# Reading an antibody interface on the ribonuclease P protein

The surface covered by this binder is the C-terminal helix of the ribonuclease P protein component from Bacillota, together with the short tail after it and a neighboring loop and strand. The binder is an antibody Fv. All structures and changes in binding described here are computational predictions rather than experimental observations.

Target sequence: MKKEYRIKKNEDFQTIIKDKKSVANRKFVIYYKVNDCHLKVGISVSKKLGNAVVRNKTKRQVRMMVHDVFDKTQKMDFIVIVRNKFLESSYKDNIEDLKYLYDKINKRMEK

Starting binder: VH: QVQLVQSGAEVKKPGASVKVSCKASGYTFTKYFMHWVRQAPGQGLEWMGRIDPDDSDTKYAPRLQDRVTMTRDTSTSTVYMELSSLRSEDTAVYYCARLDFSGTDYWGQGTTVTVSS VL: DVVMTQSPLSLPVTLGQPASISCKSSQSLLGRNGVTYLNWFQQRPGQSPRRLIYWASNRASGVPDRFSGSGSGTDFTLKISRVEAEDVGVYYCMQTVQSPYTFGQGTRLEIK

Predicted complex (target, then binder):
Amino acid sequence: MKKEYRIKKNEDFQTIIKDKKSVANRKFVIYYKVNDCHLKVGISVSKKLGNAVVRNKTKRQVRMMVHDVFDKTQKMDFIVIVRNKFLESSYKDNIEDLKYLYDKINKRMEK
Amino acid sequence: QVQLVQSGAEVKKPGASVKVSCKASGYTFTKYFMHWVRQAPGQGLEWMGRIDPDDSDTKYAPRLQDRVTMTRDTSTSTVYMELSSLRSEDTAVYYCARLDFSGTDYWGQGTTVTVSS
Amino acid sequence: DVVMTQSPLSLPVTLGQPASISCKSSQSLLGRNGVTYLNWFQQRPGQSPRRLIYWASNRASGVPDRFSGSGSGTDFTLKISRVEAEDVGVYYCMQTVQSPYTFGQGTRLEIK
Repeated sequence: MKKEYRIKKNEDFQTIIKDKKSVANRKFVIYYKVNDCHLKVGISVSKKLGNAVVRNKTKRQVRMMVHDVFDKTQKMDFIVIVRNKFLESSYKDNIEDLKYLYDKINKRMEK
Repeated sequence: QVQLVQSGAEVKKPGASVKVSCKASGYTFTKYFMHWVRQAPGQGLEWMGRIDPDDSDTKYAPRLQDRVTMTRDTSTSTVYMELSSLRSEDTAVYYCARLDFSGTDYWGQGTTVTVSS
Repeated sequence: DVVMTQSPLSLPVTLGQPASISCKSSQSLLGRNGVTYLNWFQQRPGQSPRRLIYWASNRASGVPDRFSGSGSGTDFTLKISRVEAEDVGVYYCMQTVQSPYTFGQGTRLEIK
């Protein structure tokens, strides 16, 4: 996932989370906000989920899933927060849960 | 591989009800919306509604909302569409479809419902 | 309801030649997130429909690259760069910007 599609600054994370628009399941919480640019995605993995090796592996997996699932042209900010059930589940089950929440958000974007 | 298998053809009289089933396999049933679309003979496609199998949340086309009910059974991975107070203009092929917002789609084989007096 | 109007309704085409189908909506299909909620479906004779294009211009998985979608707002076009025998069927546009979701009338593509 290229730098232009990443949200890195904590201030930017907090701005999106403060808007309080989210969907959730056992694997993820996704905050979202309309923007005027293109896709922007931030990924958050709590220190409670594991050591640095586990957290970095988790971030890499989620970036791959976002690359495969999220459309780069949409004008949306997303913050993807990983929950503990993610670690207990296969890549296939996790990407399905990510796609499900993404589709829920897209449905909310209907007029 | 994803499959949607529908129940067999039905012949009904006006005023009766019909319940069509759609059994899903090859994916996690509760993680994708299911839609119903019908097609009268020689006509185009008409969206009837959709159900979220996770929580049974439904949305129906307003023209049909008084007569259509969509339900699901997670233990059998099956969605049902029931249409009541049938009229001759309800004669159609009825499709269930998994229509993801992005990417590919999957359709059942269709169920012919004939309403005749 | 959003009315979807296709033209032409019948489209005879010579094998190997391009084809173009127009779809016009009574309202903008542009969502708040910058996405255009316009789909194209193909229904071959005796078969269930299948999606070719989603979000106006994205090809669905497994759809040949001779199919392309374009347009914005209320005016949309499906193009087939070189028509093949297997392309015979009826093509529908469909909006998912608001409920009820609605289809165009269909365009019957035939080989002449």

Numbering is sequential along each chain. Each mutant is made from, and compared with, the best design so far, called the incumbent.

## The interface rim and CDR-H1

Q: What do heavy-chain R50K/D54E and light-chain S28R/N33D do together?

A: The predicted effect is strongly negative, so the starting design stays. In that design, heavy-chain R50 lies against the like-charged target K107, and heavy-chain D54 grazes target Y100. Light-chain S28 hydrogen-bonds through its backbone to target K111, while light-chain N33 pairs backbones with target K75 and rests against M76 and M109. A charge beside those methionines may be costly, but the mutant cannot be placed reliably on the target, and no swap can be singled out.

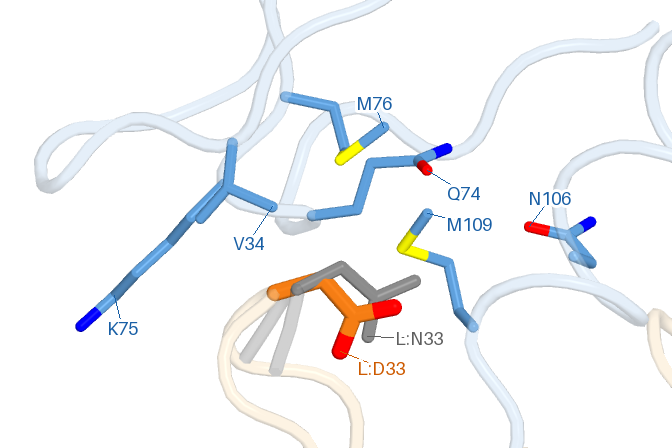
Light-chain N33D is laid onto the earlier pose near target K75, M76 and M109, with the old side chain gray, the new one orange and target residues blue. The close-ups each come from a single predicted structure, whose polar contacts are dashed; only those that persist from model to model count as bonds in the text.

Q: How does heavy-chain T30D fare?

A: Predicted binding is about the same, and the swap is not kept. Threonine and aspartate alike only brush target Y100 from this CDR-H1 position. Heavy-chain D54 gains a hydrogen bond to that tyrosine, with no evident benefit.

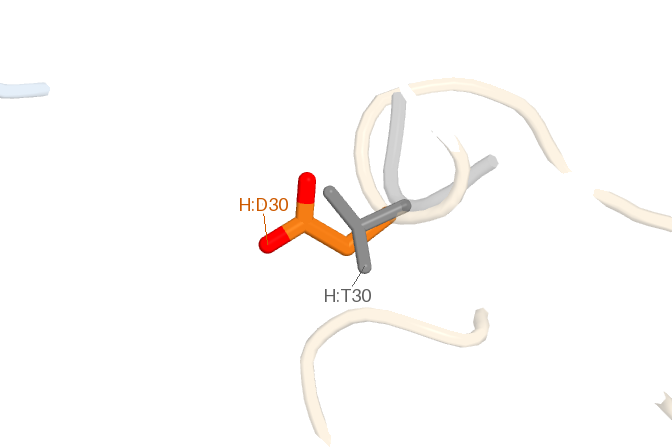
Heavy-chain T30D is shown, with no target residue close enough to be drawn.

Q: What follows from heavy-chain K31Y/F33E?

A: This mutant is a better predicted binder and becomes the incumbent. Heavy-chain K31 forms a salt bridge with target D97, touches E96 and bonds to the D93 backbone, but it also sits near the positive target K27. Tyrosine removes that repulsion, hydrogen-bonds to target D97 and lies against Y100. At heavy-chain position 33, glutamate keeps the contact with target K107 and adds a salt bridge. Either swap could help by matching the local charges better, apparently outweighing a lost hydrogen bond between heavy-chain D52 and target Y100.

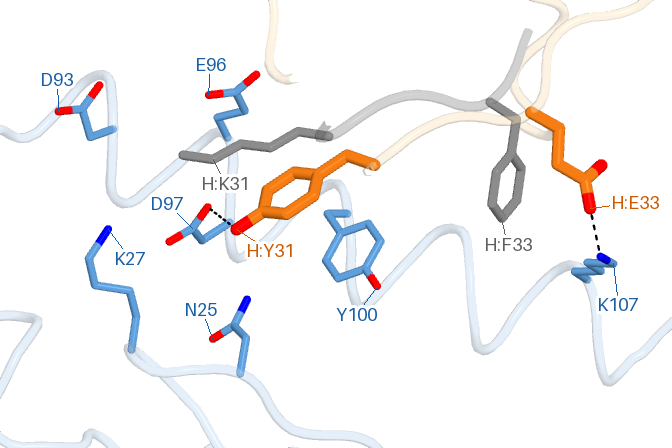
Heavy-chain K31Y/F33E is shown with target K27, D97, Y100 and K107.

## CDR-L1 and CDR-H1 along the helix

Q: What is the effect of light-chain Y37F?

A: The predicted effect is positive, and the swap carries forward. The CDR-L1 tyrosine hydrogen-bonds to the backbone of target N106, whereas phenylalanine settles against target M109 and E110. A plain nonpolar ring beside the methionine seems to be worth more here than the hydroxyl's bond.

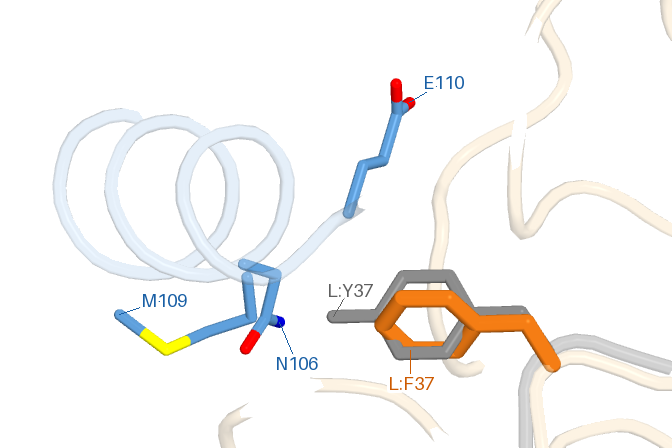
Light-chain Y37F is shown with target N106, M109 and E110.

Q: What happens when heavy-chain E33F restores the starting residue?

A: The mutant is less likely to bind, by the model, so glutamate stays. Phenylalanine still touches target K107 but cannot form the salt bridge. Because this swap comes alone, it suggests that the charge pair gives glutamate its advantage over phenylalanine.

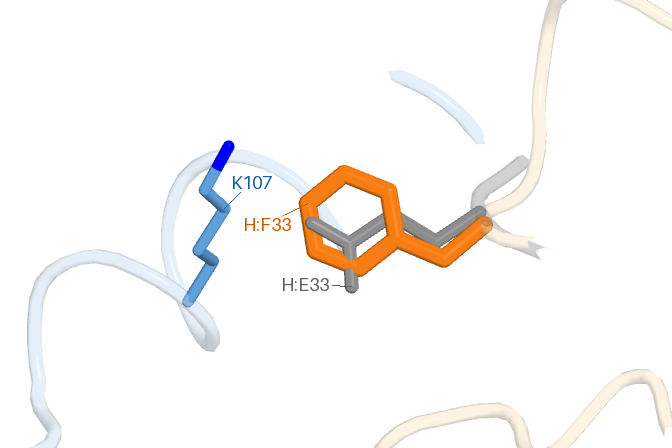
Heavy-chain E33F is shown beside target K107.

Q: How does light-chain G31A/R32K compare with the incumbent?

A: It is a better predicted binder, and both swaps are kept. Glycine hardly reaches target M109, while alanine's methyl group sits against it. Lysine retains arginine's backbone pairing and contact with that methionine but drops a hydrogen bond to the target E110 backbone. Better nonpolar cover for the methionine is a plausible explanation, though neither swap is tested alone.

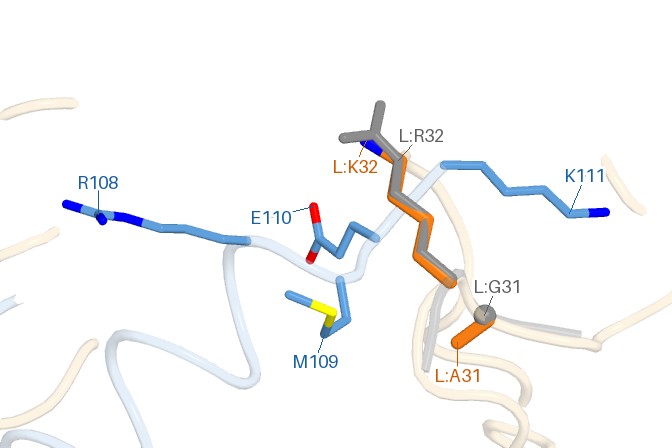
Light-chain G31A/R32K is shown with target R108, M109, E110 and K111.

Q: What does heavy-chain Y31D/F33-restoring E33F do as a pair?

A: It makes a far poorer predicted binder, and the incumbent stands. Heavy-chain Y31 lies along target E96, D97 and Y100, so aspartate would probably bring a negative charge up to an acidic patch. The phenylalanine also forfeits the salt bridge to target K107, a swap already unfavorable by itself. With no dependable pose for the mutant, this reasoning rests on the old contacts.

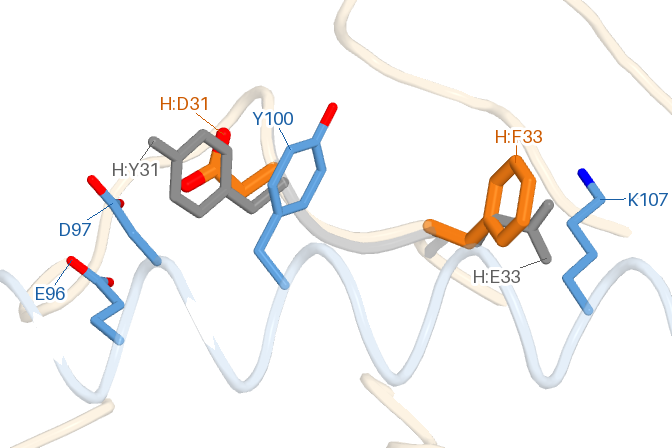
Heavy-chain Y31D/E33F is laid onto the earlier pose with target E96, D97, Y100 and K107.

## CDR-H3 and the light-chain loops

Q: What comes of heavy-chain E33W/F101W with light-chain S28I/N58K?

A: The predicted effect is positive, and this mutant takes over as incumbent. In CDR-H3, heavy-chain W101 keeps phenylalanine's contacts with target N106 and K107, leaves E110 and gains a backbone hydrogen bond to D103. Neighboring heavy-chain S102 now bonds to target D103 too and touches Y102. In CDR-L2, light-chain K58 turns a hydrogen bond with target D71 into a salt bridge, while light-chain I28 in CDR-L1 preserves the backbone bond to target K111.

There are losses as well. Heavy-chain W33 rests on target K107 without a salt bridge, and heavy-chain T28 and Y31 let go of target E96. The gains apparently outweigh these, but the credit cannot be divided among the swaps.

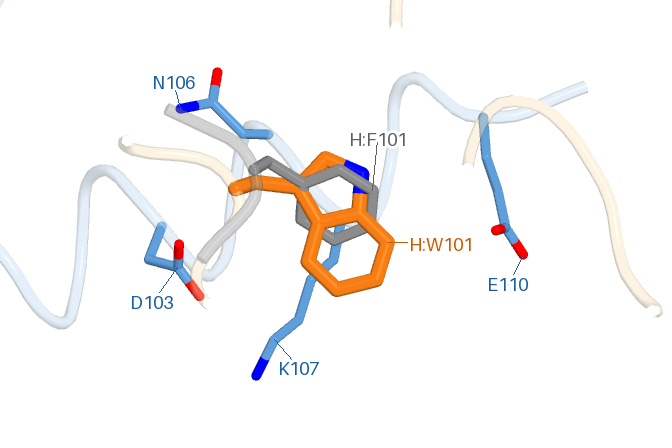
Heavy-chain F101W is shown with target D103, N106, K107 and E110.

Q: How does light-chain W55M fare?

A: By the model it is less likely to bind, so tryptophan remains. The broad CDR-L2 ring spans target D71, Q74 and N106, whereas methionine reaches only D71. Nearby, light-chain F37 shifts from target M109 to N106. The slimmer side chain probably cannot bridge the target's loop and helix as the ring does.

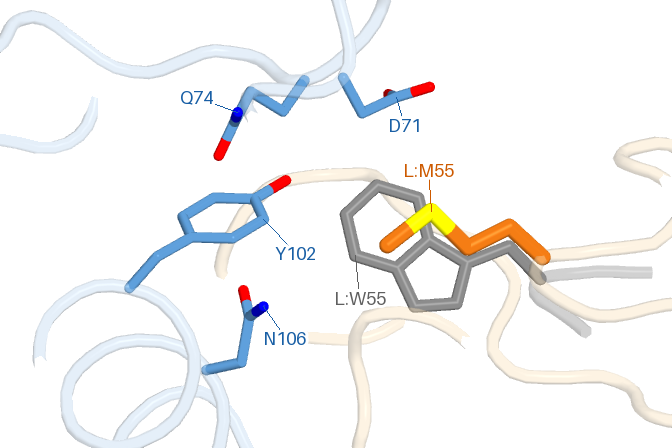
Light-chain W55M is shown with target D71, Q74, Y102 and N106.

Q: What results from heavy-chain W101N/S102N with light-chain L30D/N33W?

A: The predicted effect is strongly negative, and nothing is kept. In the incumbent, heavy-chain W101 and S102 hold the target helix at Y102, D103, N106 and K107, while light-chain L30 only skims target K111. Asparagine would remove a large ring from the helix, and tryptophan might crowd the space light-chain N33 fills beside target M76 and M109. The mutant yields no trustworthy pose to check either idea.

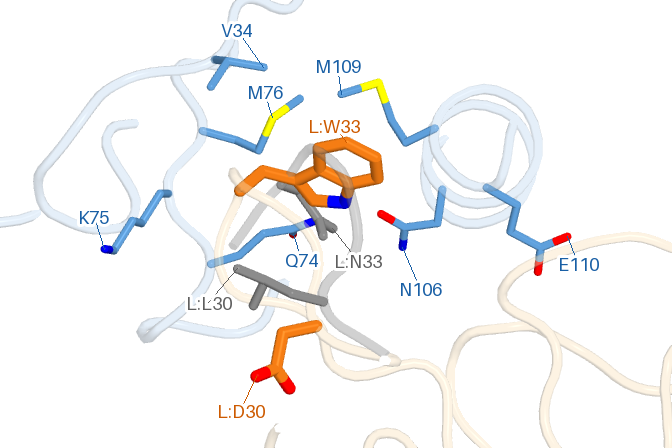
Light-chain L30D/N33W is shown with target K75, M76, M109 and E110.

Q: What about heavy-chain D100H/S102W with light-chain I28D/A31W?

A: This is a much poorer predicted binder, leaving the incumbent in place. Heavy-chain D100 sits near the like-charged target D103, and light-chain I28 bonds to target K111 through its backbone, so neither side chain looks essential. Heavy-chain S102 and light-chain A31 are small residues already touching target Y102 and M109, respectively, and tryptophans may not fit there. The mutant's placement is too uncertain to assign blame.

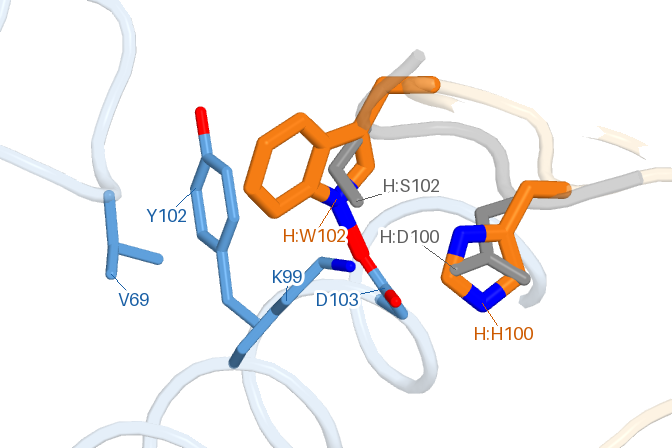
Heavy-chain D100H/S102W is shown with target V69, K99, Y102 and D103.

## The helix flanks and the target's tail

Q: What is the effect of light-chain I28Y?

A: The predicted effect is roughly neutral, and isoleucine stays. Tyrosine makes the same backbone hydrogen bond to target K111 as isoleucine and the original serine, which probably explains why this side-chain change matters so little.

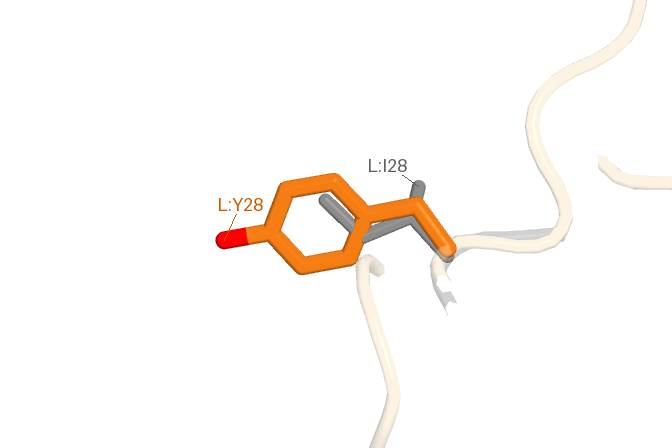
Light-chain I28Y is shown, with no target residue near enough to be drawn.

Q: How does heavy-chain T28V/Y31H compare?

A: It is about as likely to bind, by the model, and is not adopted. At heavy-chain position 28, neither threonine nor valine now holds a lasting target contact. Histidine loses tyrosine's hydrogen bond to target D97 but still lies against Y100, suggesting that the ring contact matters more than that bond.

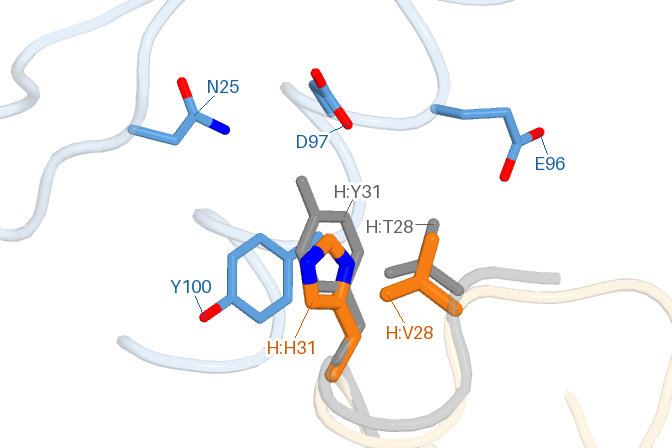
Heavy-chain T28V/Y31H is shown with target N25, E96, D97 and Y100.

Q: What do heavy-chain W101T and light-chain N33L do together?

A: They make binding far less likely, by the model, and the incumbent holds. Threonine probably cannot cover target N106 and K107 as tryptophan does. Leucine might seem suited to target M76 and M109, yet it could disturb the loop shape that lets light-chain N33 pair with the target K75 backbone. No reliable pose emerges, and either swap or both may be responsible.

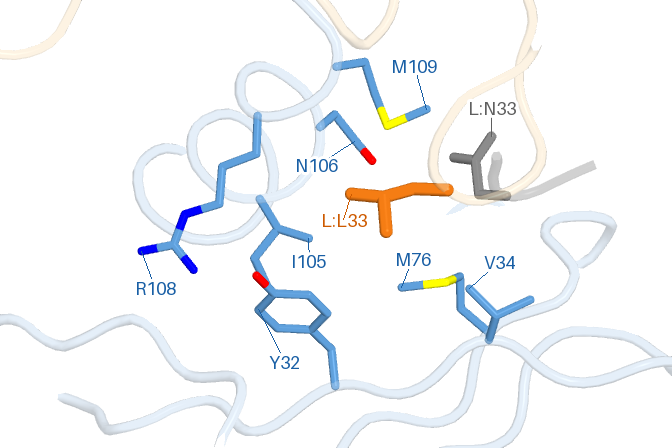
Light-chain N33L is shown with target V34, M76, N106 and M109.

Q: What happens with heavy-chain W33D and light-chain K32W?

A: Predicted binding is essentially unchanged, so neither swap is kept. Aspartate retains the contact with target K107 and adds a salt bridge. Heavy-chain D52 also pairs with that lysine, while heavy-chain R50 comes unfavorably close to it but bridges to target E110. Light-chain W32 keeps lysine's hold on target M109, touches K111 and bonds to the E110 backbone. These gains may be offset by losses, as light-chain I28 releases target K111 and light-chain W55 leaves target Q74.

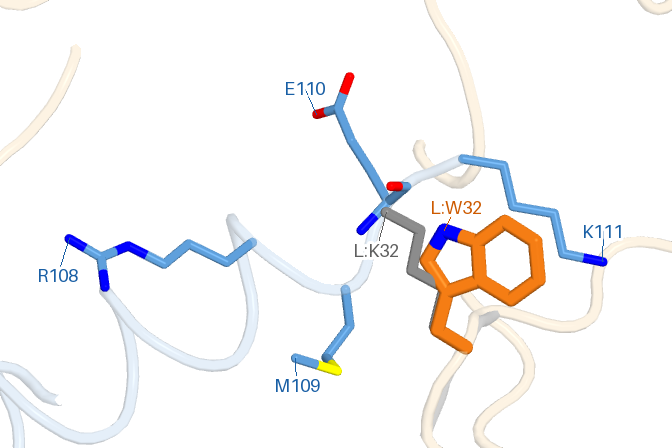
Light-chain K32W is shown with target R108, M109, E110 and K111.

## The whole interface

The best design carries heavy-chain K31Y/F33W/F101W and light-chain S28I/G31A/R32K/Y37F/N58K. It is a far better predicted binder than the start, and its interface is modelled with confidence.

Final binder: VH: QVQLVQSGAEVKKPGASVKVSCKASGYTFTYYWMHWVRQAPGQGLEWMGRIDPDDSDTKYAPRLQDRVTMTRDTSTSTVYMELSSLRSEDTAVYYCARLDWSGTDYWGQGTTVTVSS VL: DVVMTQSPLSLPVTLGQPASISCKSSQILLAKNGVTFLNWFQQRPGQSPRRLIYWASKRASGVPDRFSGSGSGTDFTLKISRVEAEDVGVYYCMQTVQSPYTFGQGTRLEIK

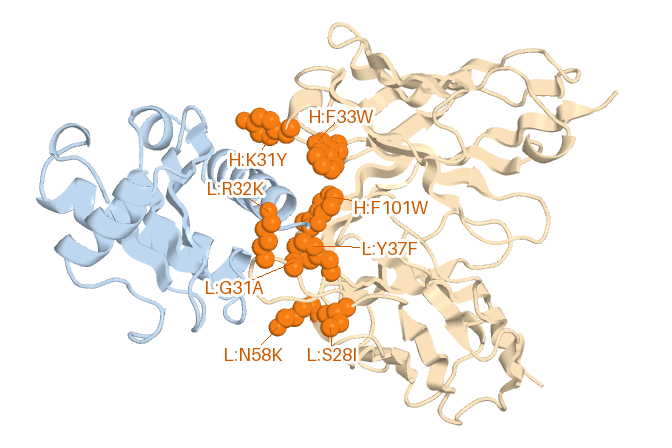
The whole final complex is shown with the target pale blue, the binder pale orange and side chains that differ from the start as orange spheres.

Along the target helix, the predictions favor a ring at heavy-chain position 31 against target Y100, either tyrosine or histidine. They also favor an aromatic at heavy-chain 101 over target N106 and K107, beside a small heavy-chain S102, with the backbones of both bonding to target D103. Facing target K107, heavy-chain 33 does better with glutamate than phenylalanine, while tryptophan and aspartate each serve in combination with other swaps.

On the light chain, the favored design surrounds target M109 with a small A31, a nonpolar F37 and the backbone-paired K32 and N33. Light-chain W55 spans the target's loop and helix, and a positive light-chain K58 meets target D71.

The predictions discourage trading the light-chain W55 ring for a slimmer side chain. Less certainly, because these swaps come only in groups, they argue against an acid at heavy-chain 31, a small polar residue at heavy-chain 101, bulk at heavy-chain 102 or light-chain 31, and replacing light-chain N33.